Researcher: The target is a bacterial cold-shock protein: MAERETGTVKWFNAGKGYGFIERDNGEGDVFVHYSAINGAGFKTLDEGQRVEFDVVESDKGPQAQDVEALGESVTSFSTGPEDSEEIFSDDTDSVF

The starting antibody Fv has these heavy and light chains: VH: EVQLQQSGAELVRPGALVKLSCKASGFTVADYPIHWVKQRPEQGLELIGWIHPKYGTLIYDPKFQDKASITADTSSNTAYLQLSSLTSEDTAVYYCARGRKASFDYWGQGTTLTVSS VL: DIKMTQSPSSMSASLGESVTITCKASRDLYGGVSWYQQKPWKSPKTLIYYADELEDGVPSRFSGSGSGQDYSLTISSLESDDTATYYCLQMSYSPYTFGSGTKLELK

Co-folded model of the target and the binder:
């Protein structure tokens, strides 16, 4: 099995069907087309969303394949000196 | 009405640390990317980084990774930019902006930071 | 880093004219380009997103176009209120980079 990368969605234009993911490995950004998003209720990507994917090289640069939302995707960020609680939100700016 | 209200002007000495605030109203700060932008007359506009509290995302431009610390406090609906080891190069206007659609749909009014000995 | 070469750096034009401001990227972008207007002592205001989409509340005399490395903002039927500095921004590749700005003054 090829080792999958993880990253963070920078933006996704649902009207045009593509966007970009910032790769965690520091190798820059990767293009994602909507057809590369695995379809289990996840046809678009939200800016800031955590994902896993394979990368293939192309003439136009790296492209993401088999893009999936990470399962337990909510990462707790401290929002103040005394905040340590997990932040969980289902509200997204999904656009079809 | 969506607003981003930034903290007031700061005058600080070199080597100091400052924390700038950006209070959101009309939306929940946790649900959107909040970006920070530095503006100097000769250097134009530079993106510092951004936070998306819902997804736990925190991303910096490499030029600012050792200078800036971005946080958010969802209980006060406020994002913060902390700048450390201040020098005259940090004298600028700093904006926060709400990210949407590979752009910014709302901007704060800006905070002027002056670093002077 | 992607360089956004914005031109011209400044220009003068008359009321009712049409002007075009350009940004050339140092590599192909995929439409993550936006355009901003900034008046003195004010924060920037977004005009165009996704290269060619008009932001809500922005007059239709503003339009964006472009693909690949070449992007432009066109302002038709110039009004005195259009005196400002205009910036492009690319968000296709980190780090995100602004153009150097175009100062537009009406004669």
């Amino acid at each position: 099995m090829a080792e999958r990368e993880t990253g963070t969605v920078k933006w996704f234009n649902a009207g045009k069907g593509y966007g970009f993911i910032e790769r965690d490995n520091g190798e820059g950004d990767v293009f994602v087309h909507y057809s590369a998003i695995n379809g289990a209720g996840f046809k678009t990507l939200d800016e800031g969303q955590r994902v896993e994917f394979d990368v293939v090289e192309s003439d136009k640069g790296p492209q993401a394949q088999d893009v999936e939302a990470l399962g337990e995707s909510v990462t707790s960020f401290s929002t103040g000196p005394e905040d340590s609680e997990e932040i969980f939100s289902d509200d997204t700016d999904s656009v079809f | 009405e969506v607003q981003l209200q930034q903290s007031g002007a700061e005058l600080v000495r070199p080597g100091a640390l400052v924390k700038l605030s950006c209070k959101a109203s009309g939306f929940t700060v946790a649900d959107y990317p909040i970006h920070w932008v530095k503006q100097r007359p000769e250097q134009g506009l530079e993106l510092i980084g951004w936070i998306h509290p819902k997804y736990g995302t925190l991303i910096y431009d490499p030029k600012f990774q050792d200078k800036a610390s971005i946080t958010a406090d969802t209980s006060s609906n406020t994002a913060y930019l902390q700048l450390s080891s201040l020098t005259s190069e940090d004298t600028a206007v700093y904006y926060c902006a709400r990210g949407r659609k590979a752009s910014f749909d709302y901007w704060g009014q800006g905070t002027t930071l002056t670093v002077s000995s | 880093d992607i360089k956004m070469t914005q031109s011209p750096s400044s220009m003068s034009a008359s009321l009712g004219e049409s002007v075009t401001i350009t940004c050339k990227a140092s590599r192909d972008l995929y439409g993550g380009v936006s355009w901003y207007q900034q008046k003195p002592w004010k924060s920037p205001k977004t005009l165009i997103y996704y290269a060619d989409e008009l932001e809500d509340g922005v007059p239709s005399r503003f339009s964006g176009s472009g693909s690949g490395q070449d992007y432009s903002l066109t302002i038709s039927s110039l009004e005195s209120d259009d005196t400002a500095t205009y910036y492009c921004l690319q968000m296709s590749y980190s780090p995100y980079t602004f153009g150097s700005g175009t100062k537009l003054e009406l004669k």

Where do they meet?

Modeller: Every structure and binding outcome here is computed, not measured. Numbering runs sequentially along each chain, and I call the antibody's residues heavy or light.

The light chain covers a face of the target's strands bearing the aromatics W11, Y18 and F20, with the charged K10, E22 and D29 nearby. The heavy chain, mainly through CDR-H2, holds target T8 and the stretch from D46 to Q49. This design is our first template, and each mutant is compared with the template of the moment.

Researcher: Might the heavy L58F mutant be expected to bind the target more poorly?

Modeller: No, binding should be similar. Heavy 58 lies in CDR-H2, but neither leucine nor phenylalanine keeps steady contact with the target. The pose shifts, so heavy T57 meets target R50 while heavy W50 leaves target E47. The larger ring seems to have nothing to grip, and the template stays.

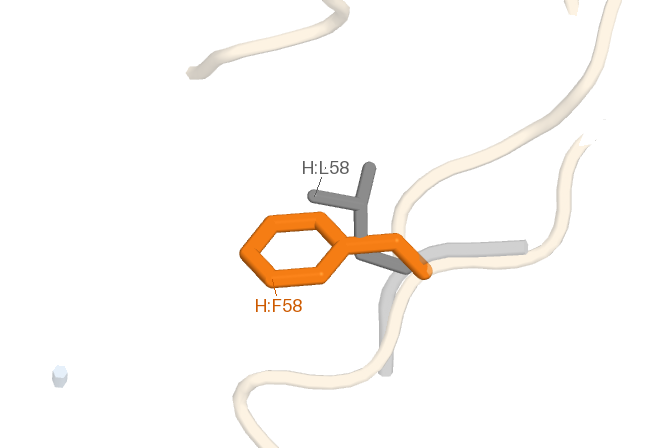
Heavy L58F, with the old binder laid onto the new pose and no target residue near enough to draw; close-ups show the old side chain in gray, the new in orange and target residues in blue. Throughout, dashed lines are the polar contacts of just the one model drawn; some don't hold up in repeat predictions, and the text doesn't count them.

Researcher: Is predicted binding stronger or weaker with light Y50L?

Modeller: Weaker. In CDR-L2, light Y50 rests against target W11 and N13. The mutant has no reliable pose, so any reason is an inference, but leucine lacks both the broad ring that suits a tryptophan neighbour and the hydroxyl that suits a polar one. We keep the tyrosine.

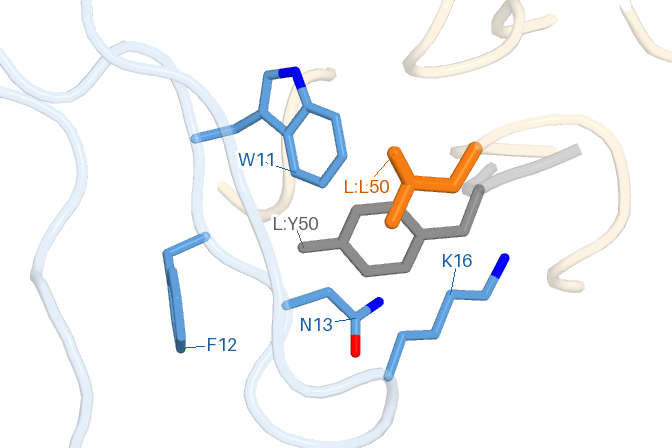
Light Y50L beside target W11, F12, N13 and K16.

Researcher: After heavy A102E, should the antibody attach better than before?

Modeller: No, it should attach less well. The methyl group of heavy A102, in CDR-H3, lies against target W11. The glutamate mutant cannot be placed with confidence. A longer, charged side chain probably fits badly against that ring, where it would have to give up some of its surrounding water.

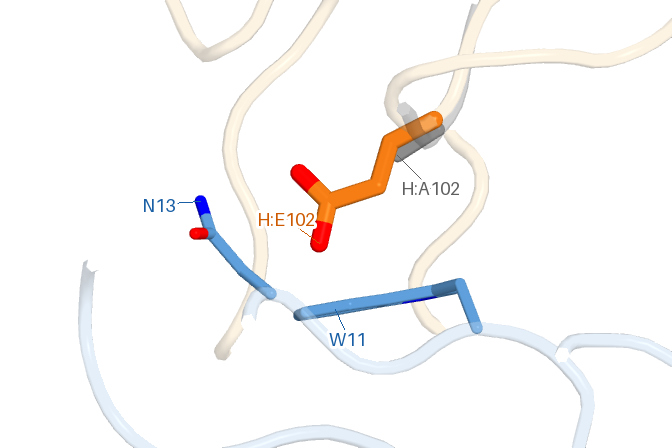
Heavy A102E with target W11 and N13.

Researcher: Does heavy A102V disrupt the predicted association?

Modeller: Yes, it does, and again the pose is uncertain. Valine is nonpolar, so charge cannot explain both results at this position. Both replacements are bigger than alanine, which suggests there is little room beside target W11. Alanine stays in the template.

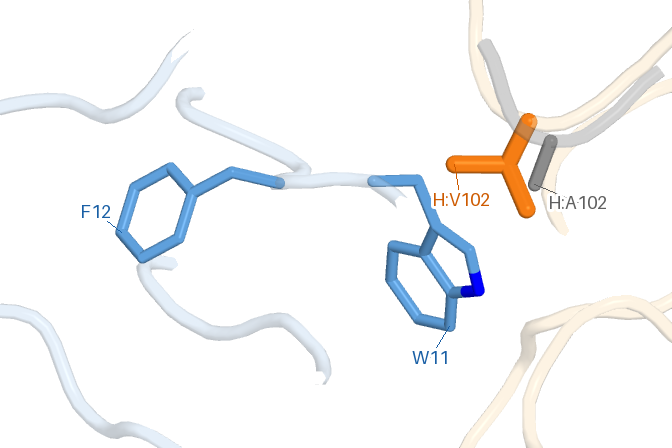
Heavy A102V, laid onto the earlier design's pose, with target W11 and F12.

Researcher: Is heavy G56M expected to improve binding, or is it a liability?

Modeller: Neither; it comes out about neutral. Heavy G56 in CDR-H2 only grazes target T75 and F77. Methionine could in principle reach further, but the mutant has no dependable pose, and the contacts don't explain why it fares about as well. It is not carried forward.

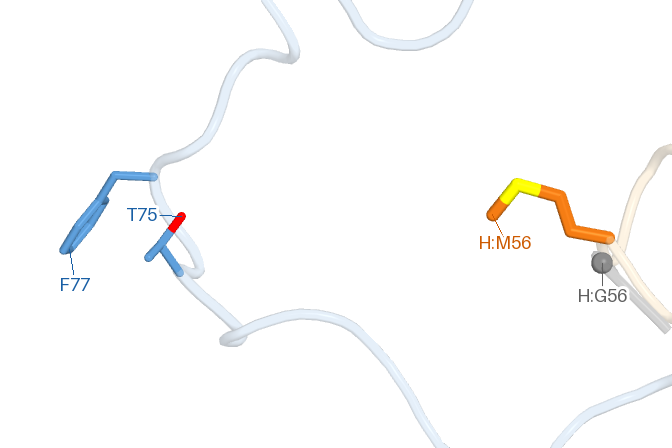
Heavy G56M near target T75 and F77.

Researcher: Is heavy Y55L predicted to be better, worse or the same as the template?

Modeller: Worse. Heavy Y55, also in CDR-H2, hydrogen-bonds to target D46 and lies along D46, G48 and Q49. No trustworthy pose emerges for leucine. A purely hydrocarbon side chain has nothing to offer the aspartate or the glutamine, which may be why it suits this polar loop poorly.

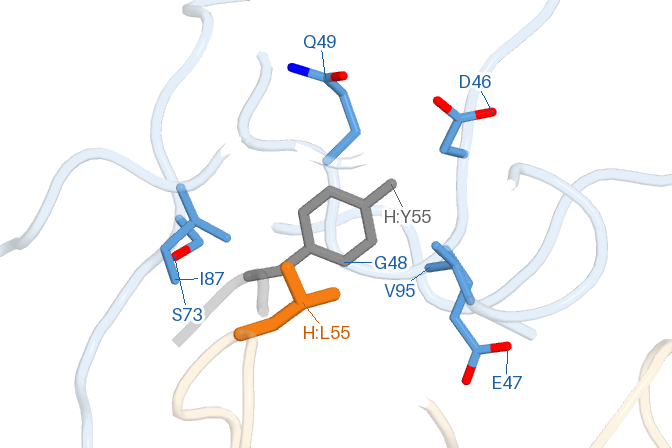
Heavy Y55L with target residues including D46, E47, G48 and Q49.

Researcher: Would you expect poorer binding from light Y30K?

Modeller: Yes, poorer binding is expected. Light Y30 in CDR-L1 makes a backbone hydrogen bond to target Y18 and sets its ring against Y18 and F20. Lysine could still form the backbone bond, though the mutant's placement is too uncertain to tell. The likely cost is trading a flat aromatic surface for a thin, flexible chain.

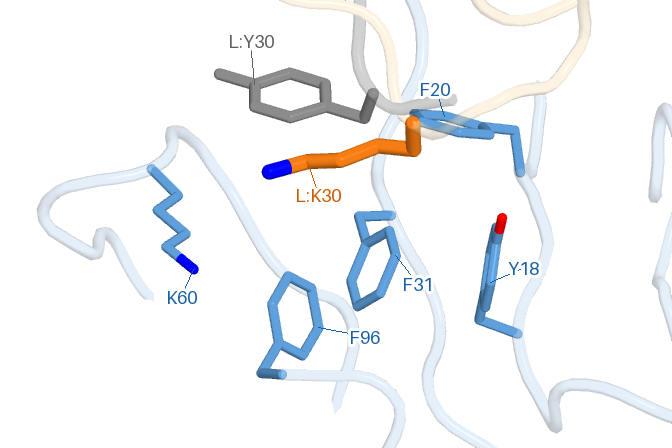
Light Y30K with target residues including Y18, F20, F31 and K60.

Researcher: And heavy Y55K: stronger or weaker in the predictions?

Modeller: Stronger. Of the tyrosine's contacts with target D46, G48 and Q49, lysine keeps only G48. The pose shifts, and light S92 gains a backbone hydrogen bond to target K10. Meanwhile heavy H35 and W50 lose target E47, and light S94 loses its hydrogen bond to K10.

Those contacts don't clearly account for the gain. A positive charge near the acidic D46 and E47 may help, although this pose shows no salt bridge. Taken with leucine, it suggests that a polar tip matters more here than a ring. Heavy Y55K becomes the template.

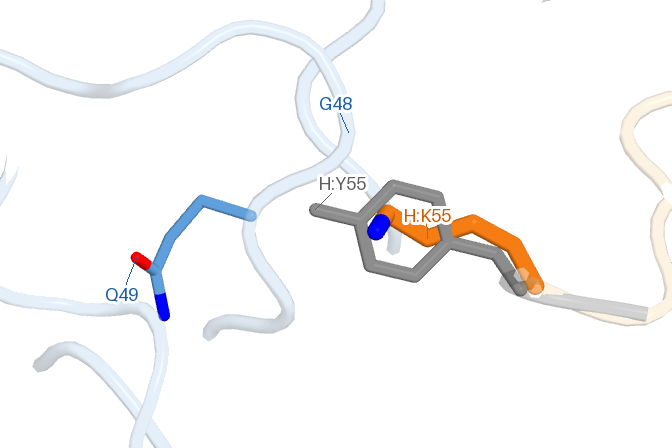
Heavy Y55K with target G48 and Q49, the old binder laid onto the new pose.

Researcher: With light S92G, is the antibody modelled to attach any better?

Modeller: No, far less well. In the template, light S92 in CDR-L3 bonds through its backbone to target K10 and touches F20. The glycine mutant yields no convincing pose. Removing the side chain takes away the surface that meets F20, and may also loosen the backbone that holds K10.

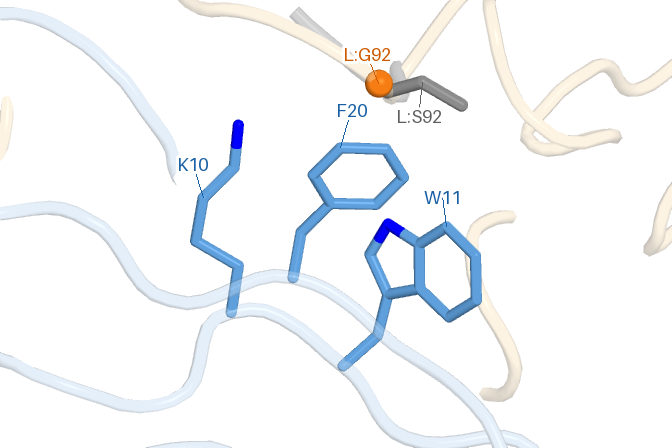
Light S92G with target K10, W11 and F20.

Researcher: Should light G31A disrupt association?

Modeller: Yes, association is predicted to suffer. Light G31 in CDR-L1 only brushes target W11 and Y18, and with no reliable mutant pose the cause is unclear. A methyl group might crowd the interface, or the loop might need a backbone shape that glycine adopts more easily. Glycine stays.

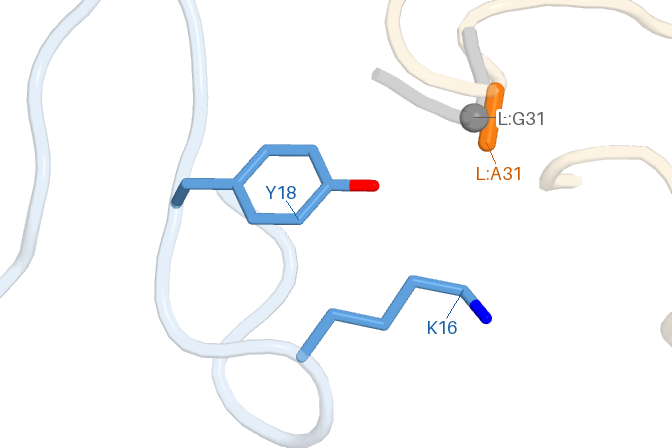
Light G31A near target K16 and Y18.

Researcher: Is light S92T a predicted improvement or a liability?

Modeller: An improvement, and a large one. Threonine keeps serine's backbone hydrogen bond to target K10 and its contact with F20. As the pose adjusts, heavy H35 regains its hydrogen bond to target E47, heavy W50 returns to E47, and heavy K55 hydrogen-bonds to target Q49.

Threonine's branched side chain restricts the backbone and adds a methyl group, so it plausibly steadies CDR-L3 and seats the whole Fv better. That fits the opposite result with flexible glycine. The template now carries heavy Y55K and light S92T.

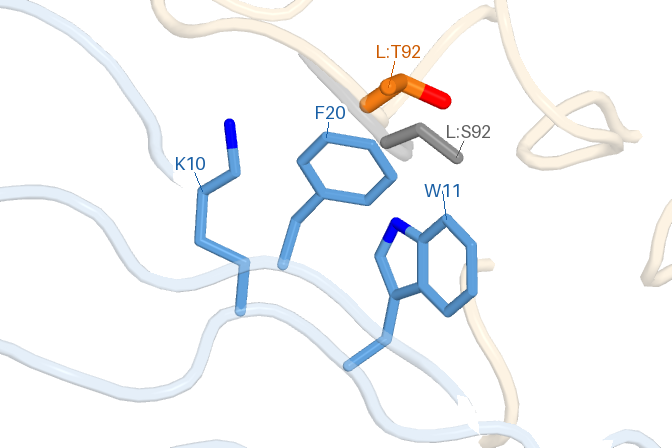
Light S92T with target K10, W11 and F20.

Researcher: How should light Y96D compare with that template: better, worse or the same?

Modeller: Better, by prediction. Light Y96 in CDR-L3 simply leans on target K10, whereas aspartate forms a salt bridge with it. In the shifted pose, light M91 adds a backbone hydrogen bond to K10, light T92 reaches target W11, and light S94 gains a hydrogen bond to target D29. Heavy H35 loses its bond to target E47.

Pairing the lysine with an opposite charge appears to draw the loop into a closer fit. Light Y96D joins the template.

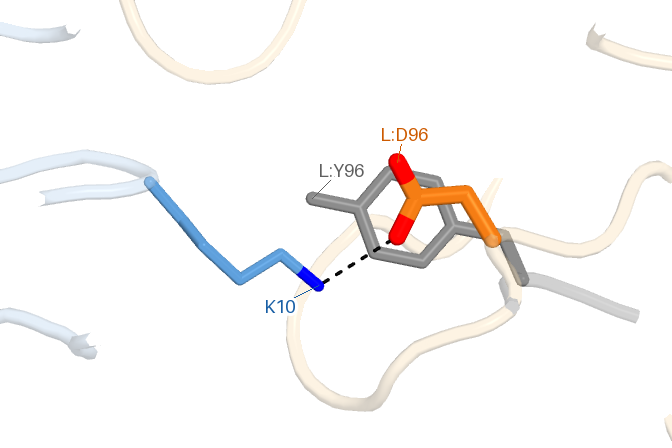
Light Y96D with target K10.

Researcher: Might light T92S, restoring the serine, be expected to bind more poorly?

Modeller: Yes, much more poorly. Serine still touches target F20, but loses threonine's backbone hydrogen bond to K10 and its contact with W11. The pose moves, and a new contact between light Y30 and target F31 evidently doesn't compensate. The residues differ by just a methyl group, so that branch seems important even with light D96 present. Threonine stays.

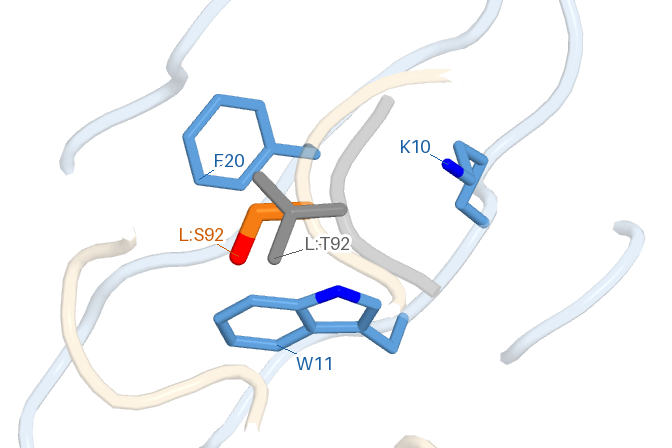
Light T92S with target K10, W11 and F20.

Researcher: Which word fits the predicted binding of light Y93P, stronger or weaker?

Modeller: Weaker, by a wide margin. Light Y93 in CDR-L3 lies against target F20, while proline only skims K10 and D29. Light T92 gains a hydrogen bond to target W11 in the altered pose, but loses its backbone bond to K10. Light M91 loses its backbone bond to W11, and light Y30 stops resting on target Y18. Proline probably both removes an aromatic contact and bends a loop that binds through its backbone.

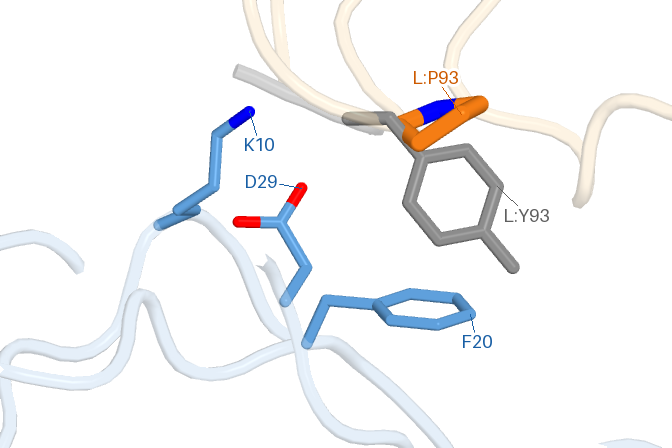
Light Y93P with target K10, F20 and D29.

Researcher: Should the antibody attach better after heavy P53A?

Modeller: No, about as before. Neither proline nor alanine at this CDR-H2 position has a lasting contact with the target. The pose shifts without notable gains or losses elsewhere, so the loop apparently tolerates losing this proline. The template is unchanged.

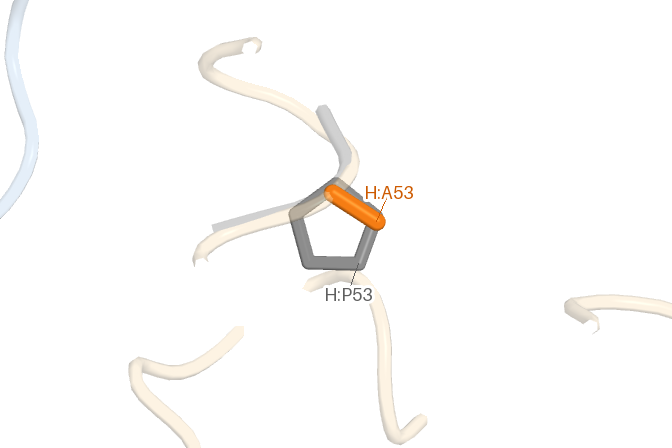
Heavy P53A, with no target residue close enough to be drawn.

Researcher: Does heavy P33E disrupt association in the predictions?

Modeller: Yes, severely. Heavy P33 in CDR-H1 makes only glancing contact with target E47, but glutamate puts a negative charge close to that acid. Repulsion is the likely reason the pose moves. Heavy T57 loses its hydrogen bond to the backbone of target G48, and light T92 loses its backbone bond to K10, though light Y30 picks up target F31. We keep the proline.

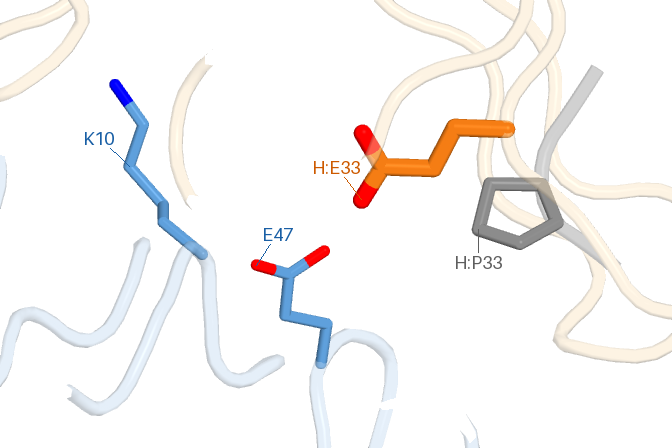
Heavy P33E with target K10 and E47.

Researcher: Which design comes out best overall?

Modeller: The one with heavy Y55K and light S92T/Y96D. It is predicted to bind far better than the start, and its interface is modelled with confidence. In it, heavy K55 forms a salt bridge with target D46, as light D96 does with K10. Its sequences are: VH: EVQLQQSGAELVRPGALVKLSCKASGFTVADYPIHWVKQRPEQGLELIGWIHPKKGTLIYDPKFQDKASITADTSSNTAYLQLSSLTSEDTAVYYCARGRKASFDYWGQGTTLTVSS VL: DIKMTQSPSSMSASLGESVTITCKASRDLYGGVSWYQQKPWKSPKTLIYYADELEDGVPSRFSGSGSGQDYSLTISSLESDDTATYYCLQMTYSPDTFGSGTKLELK

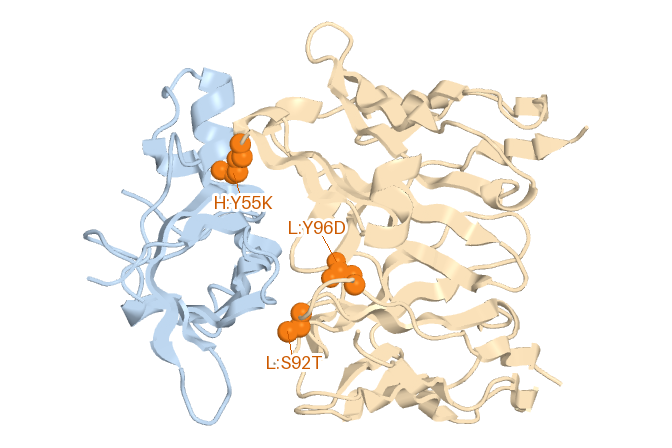
The whole final complex, with the target in pale blue, the binder in pale orange and side chains that differ from the start as orange spheres.

Researcher: So what does this target want from a binder?

Modeller: The predictions favor aromatic rings against its aromatic face: tyrosines at light 30, 50 and 93 cover target Y18, W11 and F20. They favor a well-ordered CDR-L3, with threonine at light 92, backbone bonds from light 91 and 92 to target K10, and an acid at light 96 to pair with that lysine. Light S94 adds hydrogen bonds to target K10, E22 and D29.

On the heavy side, lysine at 55 suits the acidic loop, while heavy W50, H52 and T57 surround target G48, though those three are untested by substitution. Heavy 102 and light 31 do best kept small, and the substitutions at heavy 53, 56 and 58 make little difference.

The predictions argue against an acid at heavy 33 beside target E47, leucine at heavy 55, glycine or serine at light 92, proline at light 93, and giving up the rings at light 30 and 50.